Q: The target is the probable chemoreceptor glutamine deamidase CheD from Campylobacterales: MIILGHKDGSIEKISNNLSTQVIKGYRAHTVIGGEFAVSSDDDNVAFKTLLGSCVAIMFYDTAKKIKAMNHFLLPTTSNSNEDMKYGLYSVEAMLNEMYKLGCQKKDLRAKISGGADIMQLMASSINSIGHRNVEFAKDFCKSEGFKILSEHTRGDHARLILMTNDFETFIKVTNKNETDSKVIQEEKSLQVEITKAPVLKEYVGGVDLFGNDPEPAPEMDIELF

The starting minibinder is: MKILRKIYKFTLKVLDFLADIYYFLIEKYPKTKLGKKLIKKIYKLREKVNKFQNKVQEKIFKN

Predicted complex (target, then binder):
Amino acid sequence: MIILGHKDGSIEKISNNLSTQVIKGYRAHTVIGGEFAVSSDDDNVAFKTLLGSCVAIMFYDTAKKIKAMNHFLLPTTSNSNEDMKYGLYSVEAMLNEMYKLGCQKKDLRAKISGGADIMQLMASSINSIGHRNVEFAKDFCKSEGFKILSEHTRGDHARLILMTNDFETFIKVTNKNETDSKVIQEEKSLQVEITKAPVLKEYVGGVDLFGNDPEPAPEMDIELF
Amino acid sequence: MKILRKIYKFTLKVLDFLADIYYFLIEKYPKTKLGKKLIKKIYKLREKVNKFQNKVQEKIFKN
């Protein structure tokens, strides 16, 4: 069974991966921008994603043998607090599905990948979209107490990630400008979609985490990681 | 490549162990001089292992 989280906040449970693609003996499921997937290792499903400036946060419960992957991009609006609320919801939605399956925070391990500097923004490498996404992911994990095992972040090209059983991850940097160009277009479309559609705000309305006093952005502490 | 995957799996165990030490030190000894030094050393060691693992993973896909 694969649990899919969609851009609109809906959760879908599928009994089979409908993809005909098999990679390394796994049925491969592609996690697209704005989505997440959760599956048990027993279902023999691998998650793959292609990342430009977007980030994948991967979680694995070592006791339950349950894997999760998202593919997210922080919106770039004039309201930084609202952008951060979107990021928080996206990761929390994935974690909530893991907790429903009996995962426990103490058993979770994280990996972070993506955040290449391929999208033209007005910023230096420190202020790039990729940097902003990576720092959000790292700060979320640190502030919530999740153990980050490894990172494969930044760089100048898109990368393909394959997450298989036992928290194995495989990484291919594309080194192809054509692939980078396609990823940039997909990420621009995603950025427009997440800034125009307040769907996630409506889903949080039952638990008004974002209706309270806006919190400042998570404090970065480079000494901790 | 079976050897490269064995090396990758070993580095994953090393990173898991280093993460456990790192988060233990941050919880117990974040403010002492010795604690700050150990946290920094573990962080640097983790970064070295992580860079090595990344190179191994990229070679596995290349082949």

A: All structures and changes in binding discussed here are computed, not measured.

Q: Binder Arg5, in helix 1, forms a salt bridge with target Glu168. True or false: R5K weakens predicted binding.

A: False; predicted binding barely shifts, so the starting design remains the reference, the best so far. Lys5 finds no lasting partner, which suggests this bridge is dispensable.

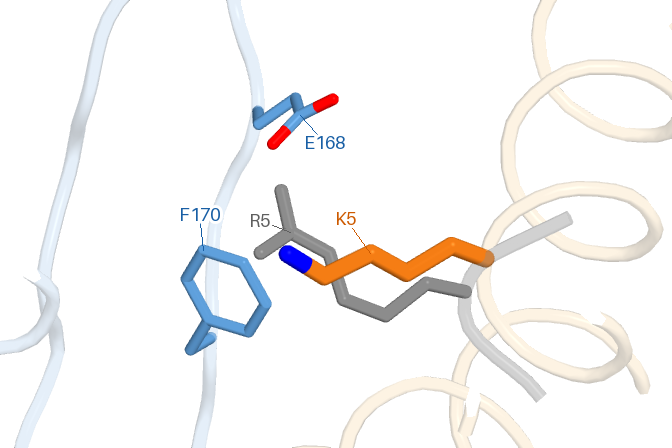
R5K beside target Glu168 and Phe170, with the old side chain gray, the new one orange and target residues blue. Throughout, dashed lines are the polar contacts of just the one model drawn; the description keeps to bonds found in a majority of the models.

Q: In helix 1, Leu12 only grazes target Lys111, Leu149, Asp166 and Phe167, while Ala19 rests against target Lys147. Does L12I+A19L still hold on as well as the reference?

A: Yes, about as well in the prediction, and the reference stays. Ile12 meets target Leu149, and Leu19 reaches target Lys147, Leu149 and Phe225. The contacts don't explain why this extra packing brings no gain.

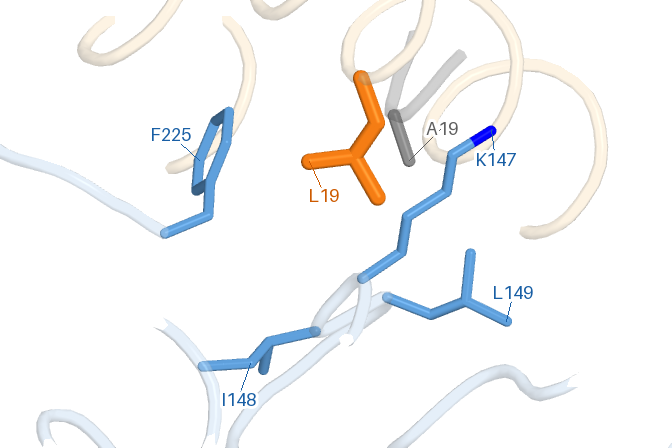
A19L with target Lys147, Ile148, Leu149 and Phe225.

Q: Leu15 in helix 1 lies against target Leu149, and Tyr43 in helix 2 against target Phe225. Characterise the effect of L15D+Y43L on binding.

A: Unfavourable: predicted binding suffers, and the candidate cannot be placed reliably on the target. Burying a charged aspartate against a leucine is plausibly costly, but losing the tyrosine ring may also matter.

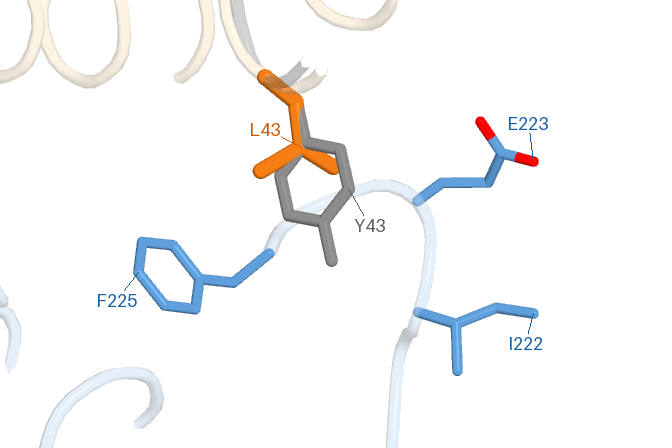
Y43L, overlaid on the reference pose, with target Ile222, Glu223 and Phe225.

Q: Tyr22 in helix 1 leans on target Phe225 and hydrogen-bonds to its backbone. True or false: Y22M makes a weaker binder.

A: False; computed binding hardly moves, and the edit is dropped. Met22 keeps the packing without the hydrogen bond, and binder Tyr43 gains contact with target Glu223. Nonpolar contact may be enough at position 22.

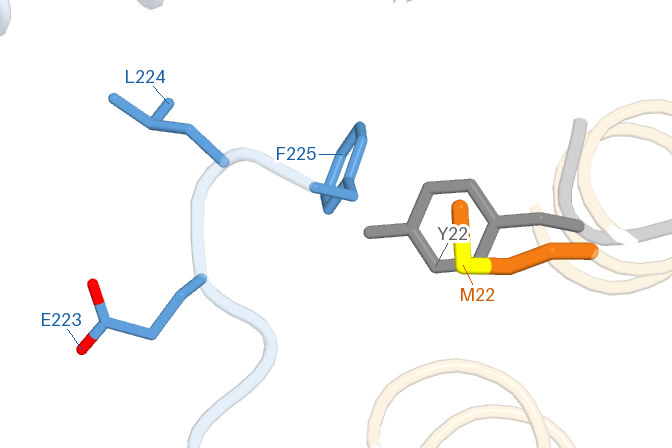
Y22M with target Glu223, Leu224 and Phe225.

Q: L12K+A19M replaces the binder's loosely engaged Leu12, along with Ala19 beside target Lys147. Does this candidate hold on as well as before?

A: Yes, it is predicted to do about equally well, leaving the reference unchanged. Lys12 forms a salt bridge and a backbone hydrogen bond with target Asp166, while Met19 touches target Leu149. The new charge pair may only repay the cost of shedding water, though the edits aren't separated.

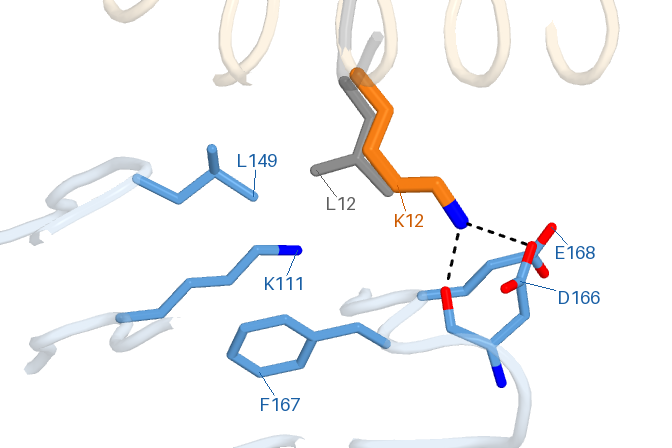
L12K with target Lys111, Leu149 and Asp166.

Q: Arg46 in helix 2 pairs with target Glu151, hydrogen-bonds to the backbone of Leu149 and touches Phe225. How would you characterise R46Y?

A: Neutral: modelled binding is essentially unaltered, and Arg46 stays. Tyr46 hydrogen-bonds to and lies against target Glu151. Binder Asn50 also gains packing there, and binder Phe61 reaches target Lys24. In this setting, those gains may offset the lost salt bridge.

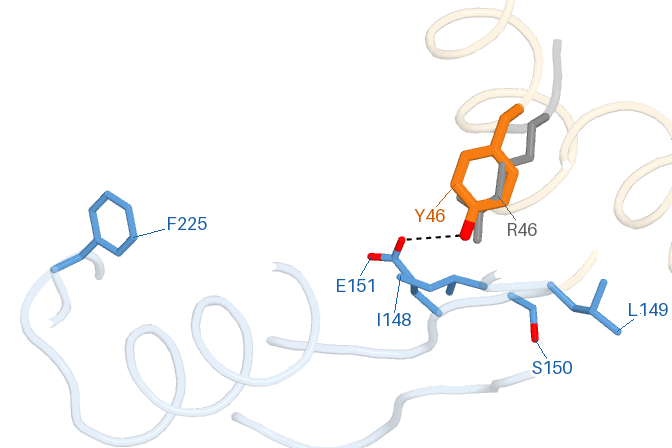
R46Y with target Leu149, Glu151 and Phe225.

Q: Ile39 in helix 2 just brushes target Glu223. True or false: I39G weakens binding.

A: False; the prediction is much the same, and the reference stands. Gly39 makes no persistent contact, and there was probably little to lose at this peripheral position.

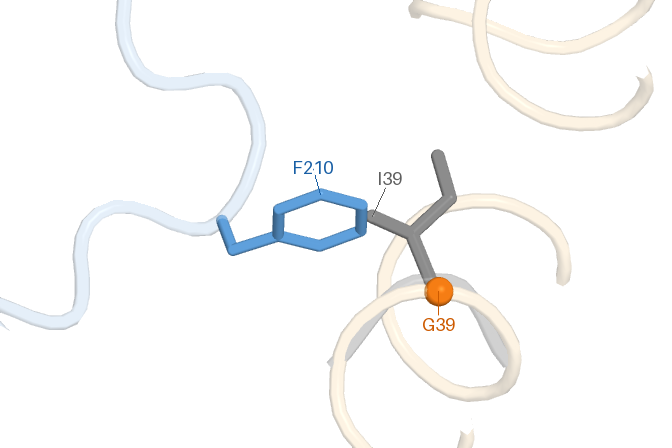
I39G, with the old binder overlaid on the new pose, near target Phe210.

Q: Take A19L alone, where the binder's alanine touches target Lys147. Does the candidate hold on as well as the reference?

A: Yes, and even better by prediction, so it becomes the reference. Leu19 sits against target Lys147 and Ile148. The binder shifts, losing Tyr8's contacts with target Glu168 and the Thr169 backbone, and Asn50's packing against target Ser150. Leucine probably fills space that alanine leaves open, but its neutral showing alongside L12I suggests the benefit depends on its neighbours.

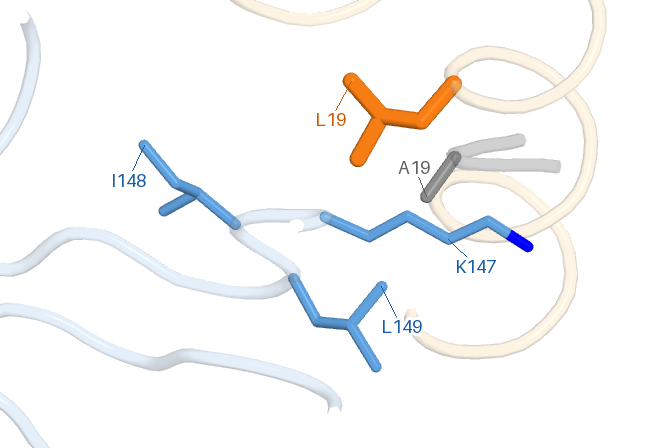
A19L with target Lys147, Ile148 and Leu149.

Q: Binder Arg46 now lies against target Ile148 and Glu151, bonding to the former's backbone and pairing with the latter's charge. Asn50, a helical turn along, touches target Glu151 and hydrogen-bonds to its backbone. Characterise R46Y+N50L.

A: Unfavourable: computed binding declines, and no trustworthy pose emerges. Leucine's side chain cannot replace asparagine's hydrogen bond, which may contribute, but R46Y could also behave differently in this reference.

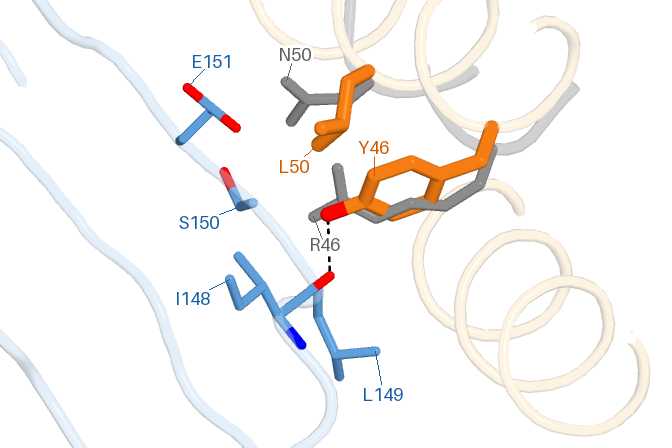
R46Y+N50L with target Ile148, Leu149, Ser150 and Glu151.

Q: Lys9 in helix 1 forms a salt bridge with target Glu168, and binder Asn50 bonds to the target's Glu151 backbone. True or false: K9G+N50R makes a weaker binder.

A: True, it is predicted to be weaker, and its placement is uncertain. Glycine removes a charge and tends to loosen helices, while arginine may be too long for position 50. Either could be responsible.

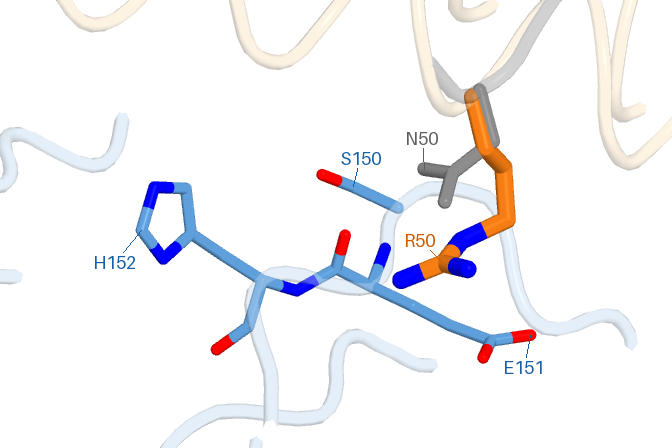
N50R, overlaid on the reference pose, with target Ser150, Glu151 and His152.

Q: Tyr23 in helix 1 covers target Gly145, Phe146 and Lys147 and hydrogen-bonds to the Phe146 backbone. Does Y23I hold on as well?

A: No, it holds on less well in the model. Ile23 touches only Lys147. The pose moves, and despite some new contacts elsewhere, binder Asp16 and Asp20 lose their salt bridges to that lysine. A short, branched side chain probably covers this target loop less well than a flat ring.

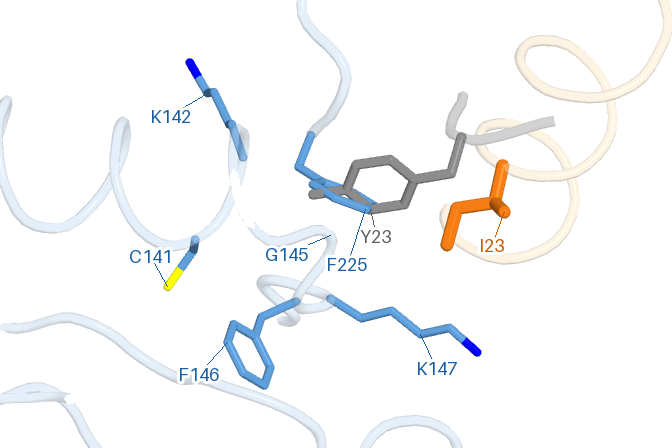
Y23I with target Gly145, Phe146 and Lys147.

Q: Binder Leu12 skims target Lys111 and Leu149, while Tyr23 lies on that same loop. Characterise the effect of L12D+Y23F.

A: Favourable: predicted binding improves, and both edits enter the reference. Asp12 forms a salt bridge with target Lys111, and Phe23 rests on target Lys147 without the old hydrogen bond. As the pose adjusts, binder Tyr8 regains target Glu168 and the Thr169 backbone, and binder Tyr22 meets target Phe225. Matching a positive charge while keeping a ring seems useful, though neither edit can be credited alone.

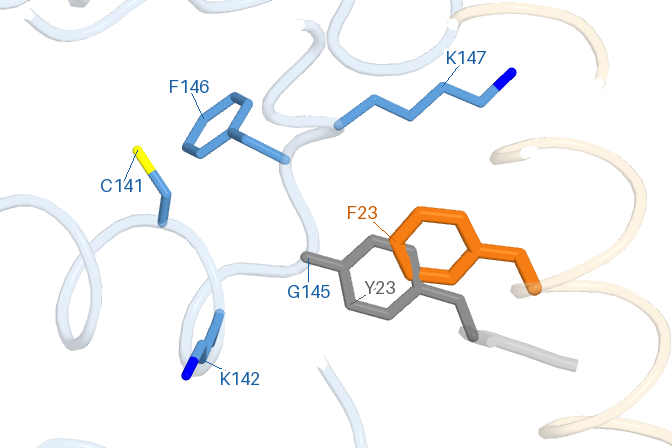
Y23F with target Gly145, Phe146 and Lys147.

Q: Tyr8 in helix 1 hydrogen-bonds to target Lys111 and Thr169, including the latter's backbone, and lies against Glu168. True or false: Y8K weakens binding.

A: False, it is predicted to bind more strongly and becomes the reference. Lys8 keeps the backbone bond and forms a salt bridge with Glu168, so a positive charge probably suits this acidic spot better than a ring. Binder Phe23 gains target Gly145, while binder Ile60 and Phe61 lose target Phe170 and Leu160, respectively.

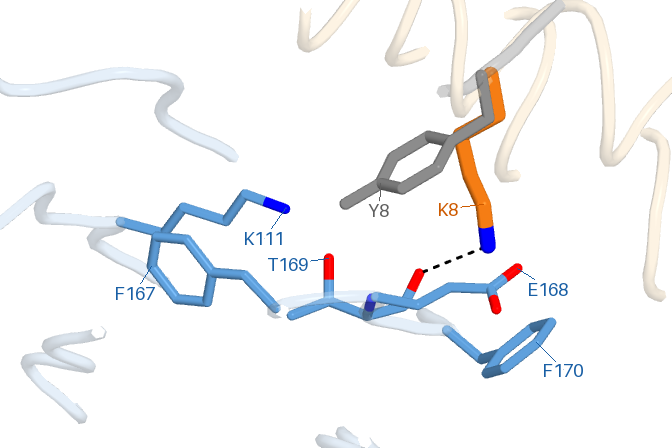
Y8K with target Lys111, Glu168 and Thr169.

Q: In this reference, binder Arg46 bonds to the target's Ile148 backbone and pairs with Glu151. Does an R46Y candidate hold on as well here?

A: No, it is predicted to hold on far less well. Tyr46 keeps the backbone bond but loses the salt bridge. The binder also moves, costing Arg5 and Lys9 their packing against target Glu168, and Lys9 its bridge. Since this edit is neutral in the starting design, the present pose may depend more on arginine as an anchor.

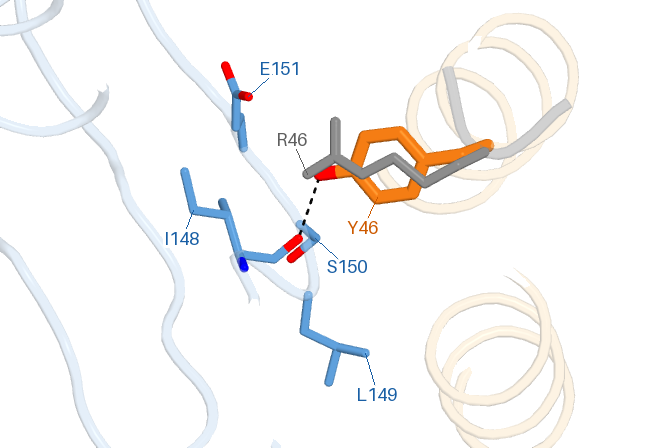
R46Y with target Ile148, Leu149, Ser150 and Glu151.

Q: Binder Leu15 contacts target Leu149, and binder Phe23 contacts target Gly145 and Lys147. How would you characterise L15A+F23W?

A: Unfavourable: modelled binding suffers. Ala15 still reaches Leu149, but Trp23 only grazes target Lys142 and Phe225. The pose changes, adding some contacts but breaking binder Arg46's salt bridge. Binder Lys8 leaves target Glu168 and Thr169 and sits near the similarly charged Lys111. Tryptophan may be too bulky for the loop, although the smaller alanine could contribute.

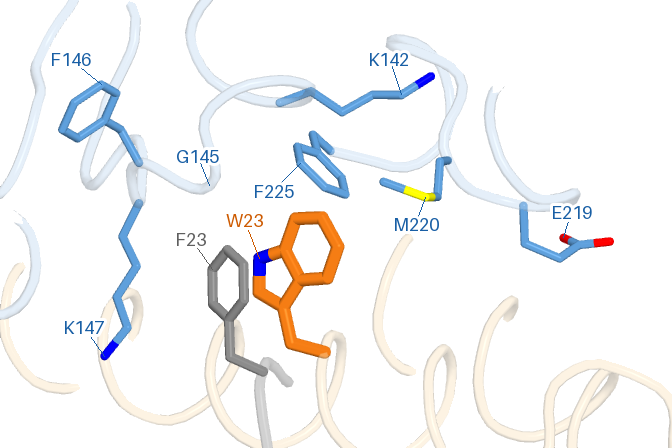
F23W with target Lys142, Gly145, Lys147 and Phe225.

Q: Asn63, at the binder's tail, has no stable contact with the target. True or false: N63Q makes a weaker binder.

A: False; expected binding scarcely changes, and the reference stays. Gln63 is likewise unengaged, presumably too distant to matter.

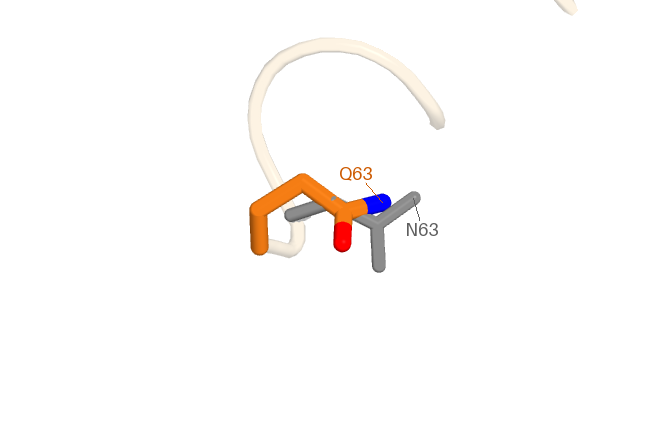
N63Q, with no target residue near enough to draw.

Q: Binder Lys8 pairs with target Glu168 and bonds to the Thr169 backbone. Does K8F hold on as well as before?

A: No, its predicted hold is weaker. Phe8 lies against Glu168 but makes neither polar interaction, which probably explains the decline. In the shifted pose, binder Phe23 loses target Gly145, and new contacts with target Lys147, Met220 and Glu223 apparently fail to compensate.

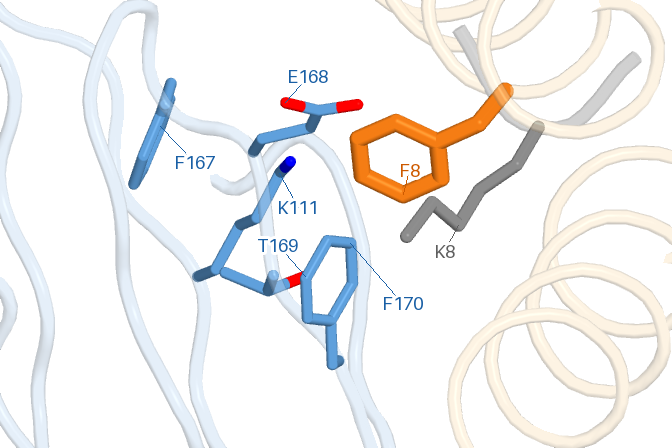
K8F with target Lys111, Glu168 and Thr169.

Q: Which design comes out best overall?

A: The one carrying Y8K+L12D+A19L+Y23F, which is predicted to bind far better than the start and has a confidently modelled interface: MKILRKIKKFTDKVLDFLLDIYFFLIEKYPKTKLGKKLIKKIYKLREKVNKFQNKVQEKIFKN

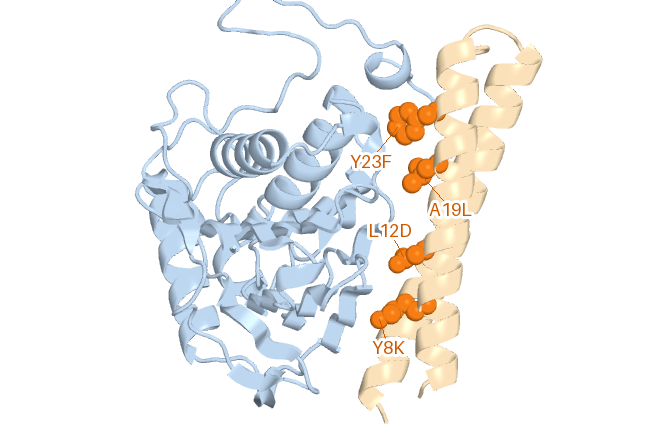
The final complex, with the target pale blue, the binder pale orange and side chains that differ from the start as orange spheres.

Q: What does this target want from a binder?

A: Along helix 1, the predictions favour matched charges. Binder Lys8 and Lys9 face target Glu168, as does the more replaceable Arg5. Binder Asp12, Asp16 and Asp20 pair with target Lys111, Arg109 and Lys147, respectively. Nonpolar Leu15 and Leu19 cover target Leu149, and a single aromatic ring at binder position 23 suits the target's Gly145 to Lys147 loop.

On helix 2, they favour Arg46 for target Glu151, with the amides of binder Asn50, Asn54 and Gln57 bonding to the backbone of the target's strands. Binder Phe61 lies over target Phe170 to Lys172, while Tyr43 joins helix 1's Tyr22 against target Phe225. Several of these roles rest on modelled contacts alone, with no edit isolating them.

The predictions argue against a ring at position 8, isoleucine at 23 and, in the final setting, tyrosine at 46. Paired edits also cast doubt on aspartate or alanine at 15, tryptophan at 23, glycine at 9, leucine at 43 and replacing Asn50. An edit tolerated in one design can be costly once other positions change.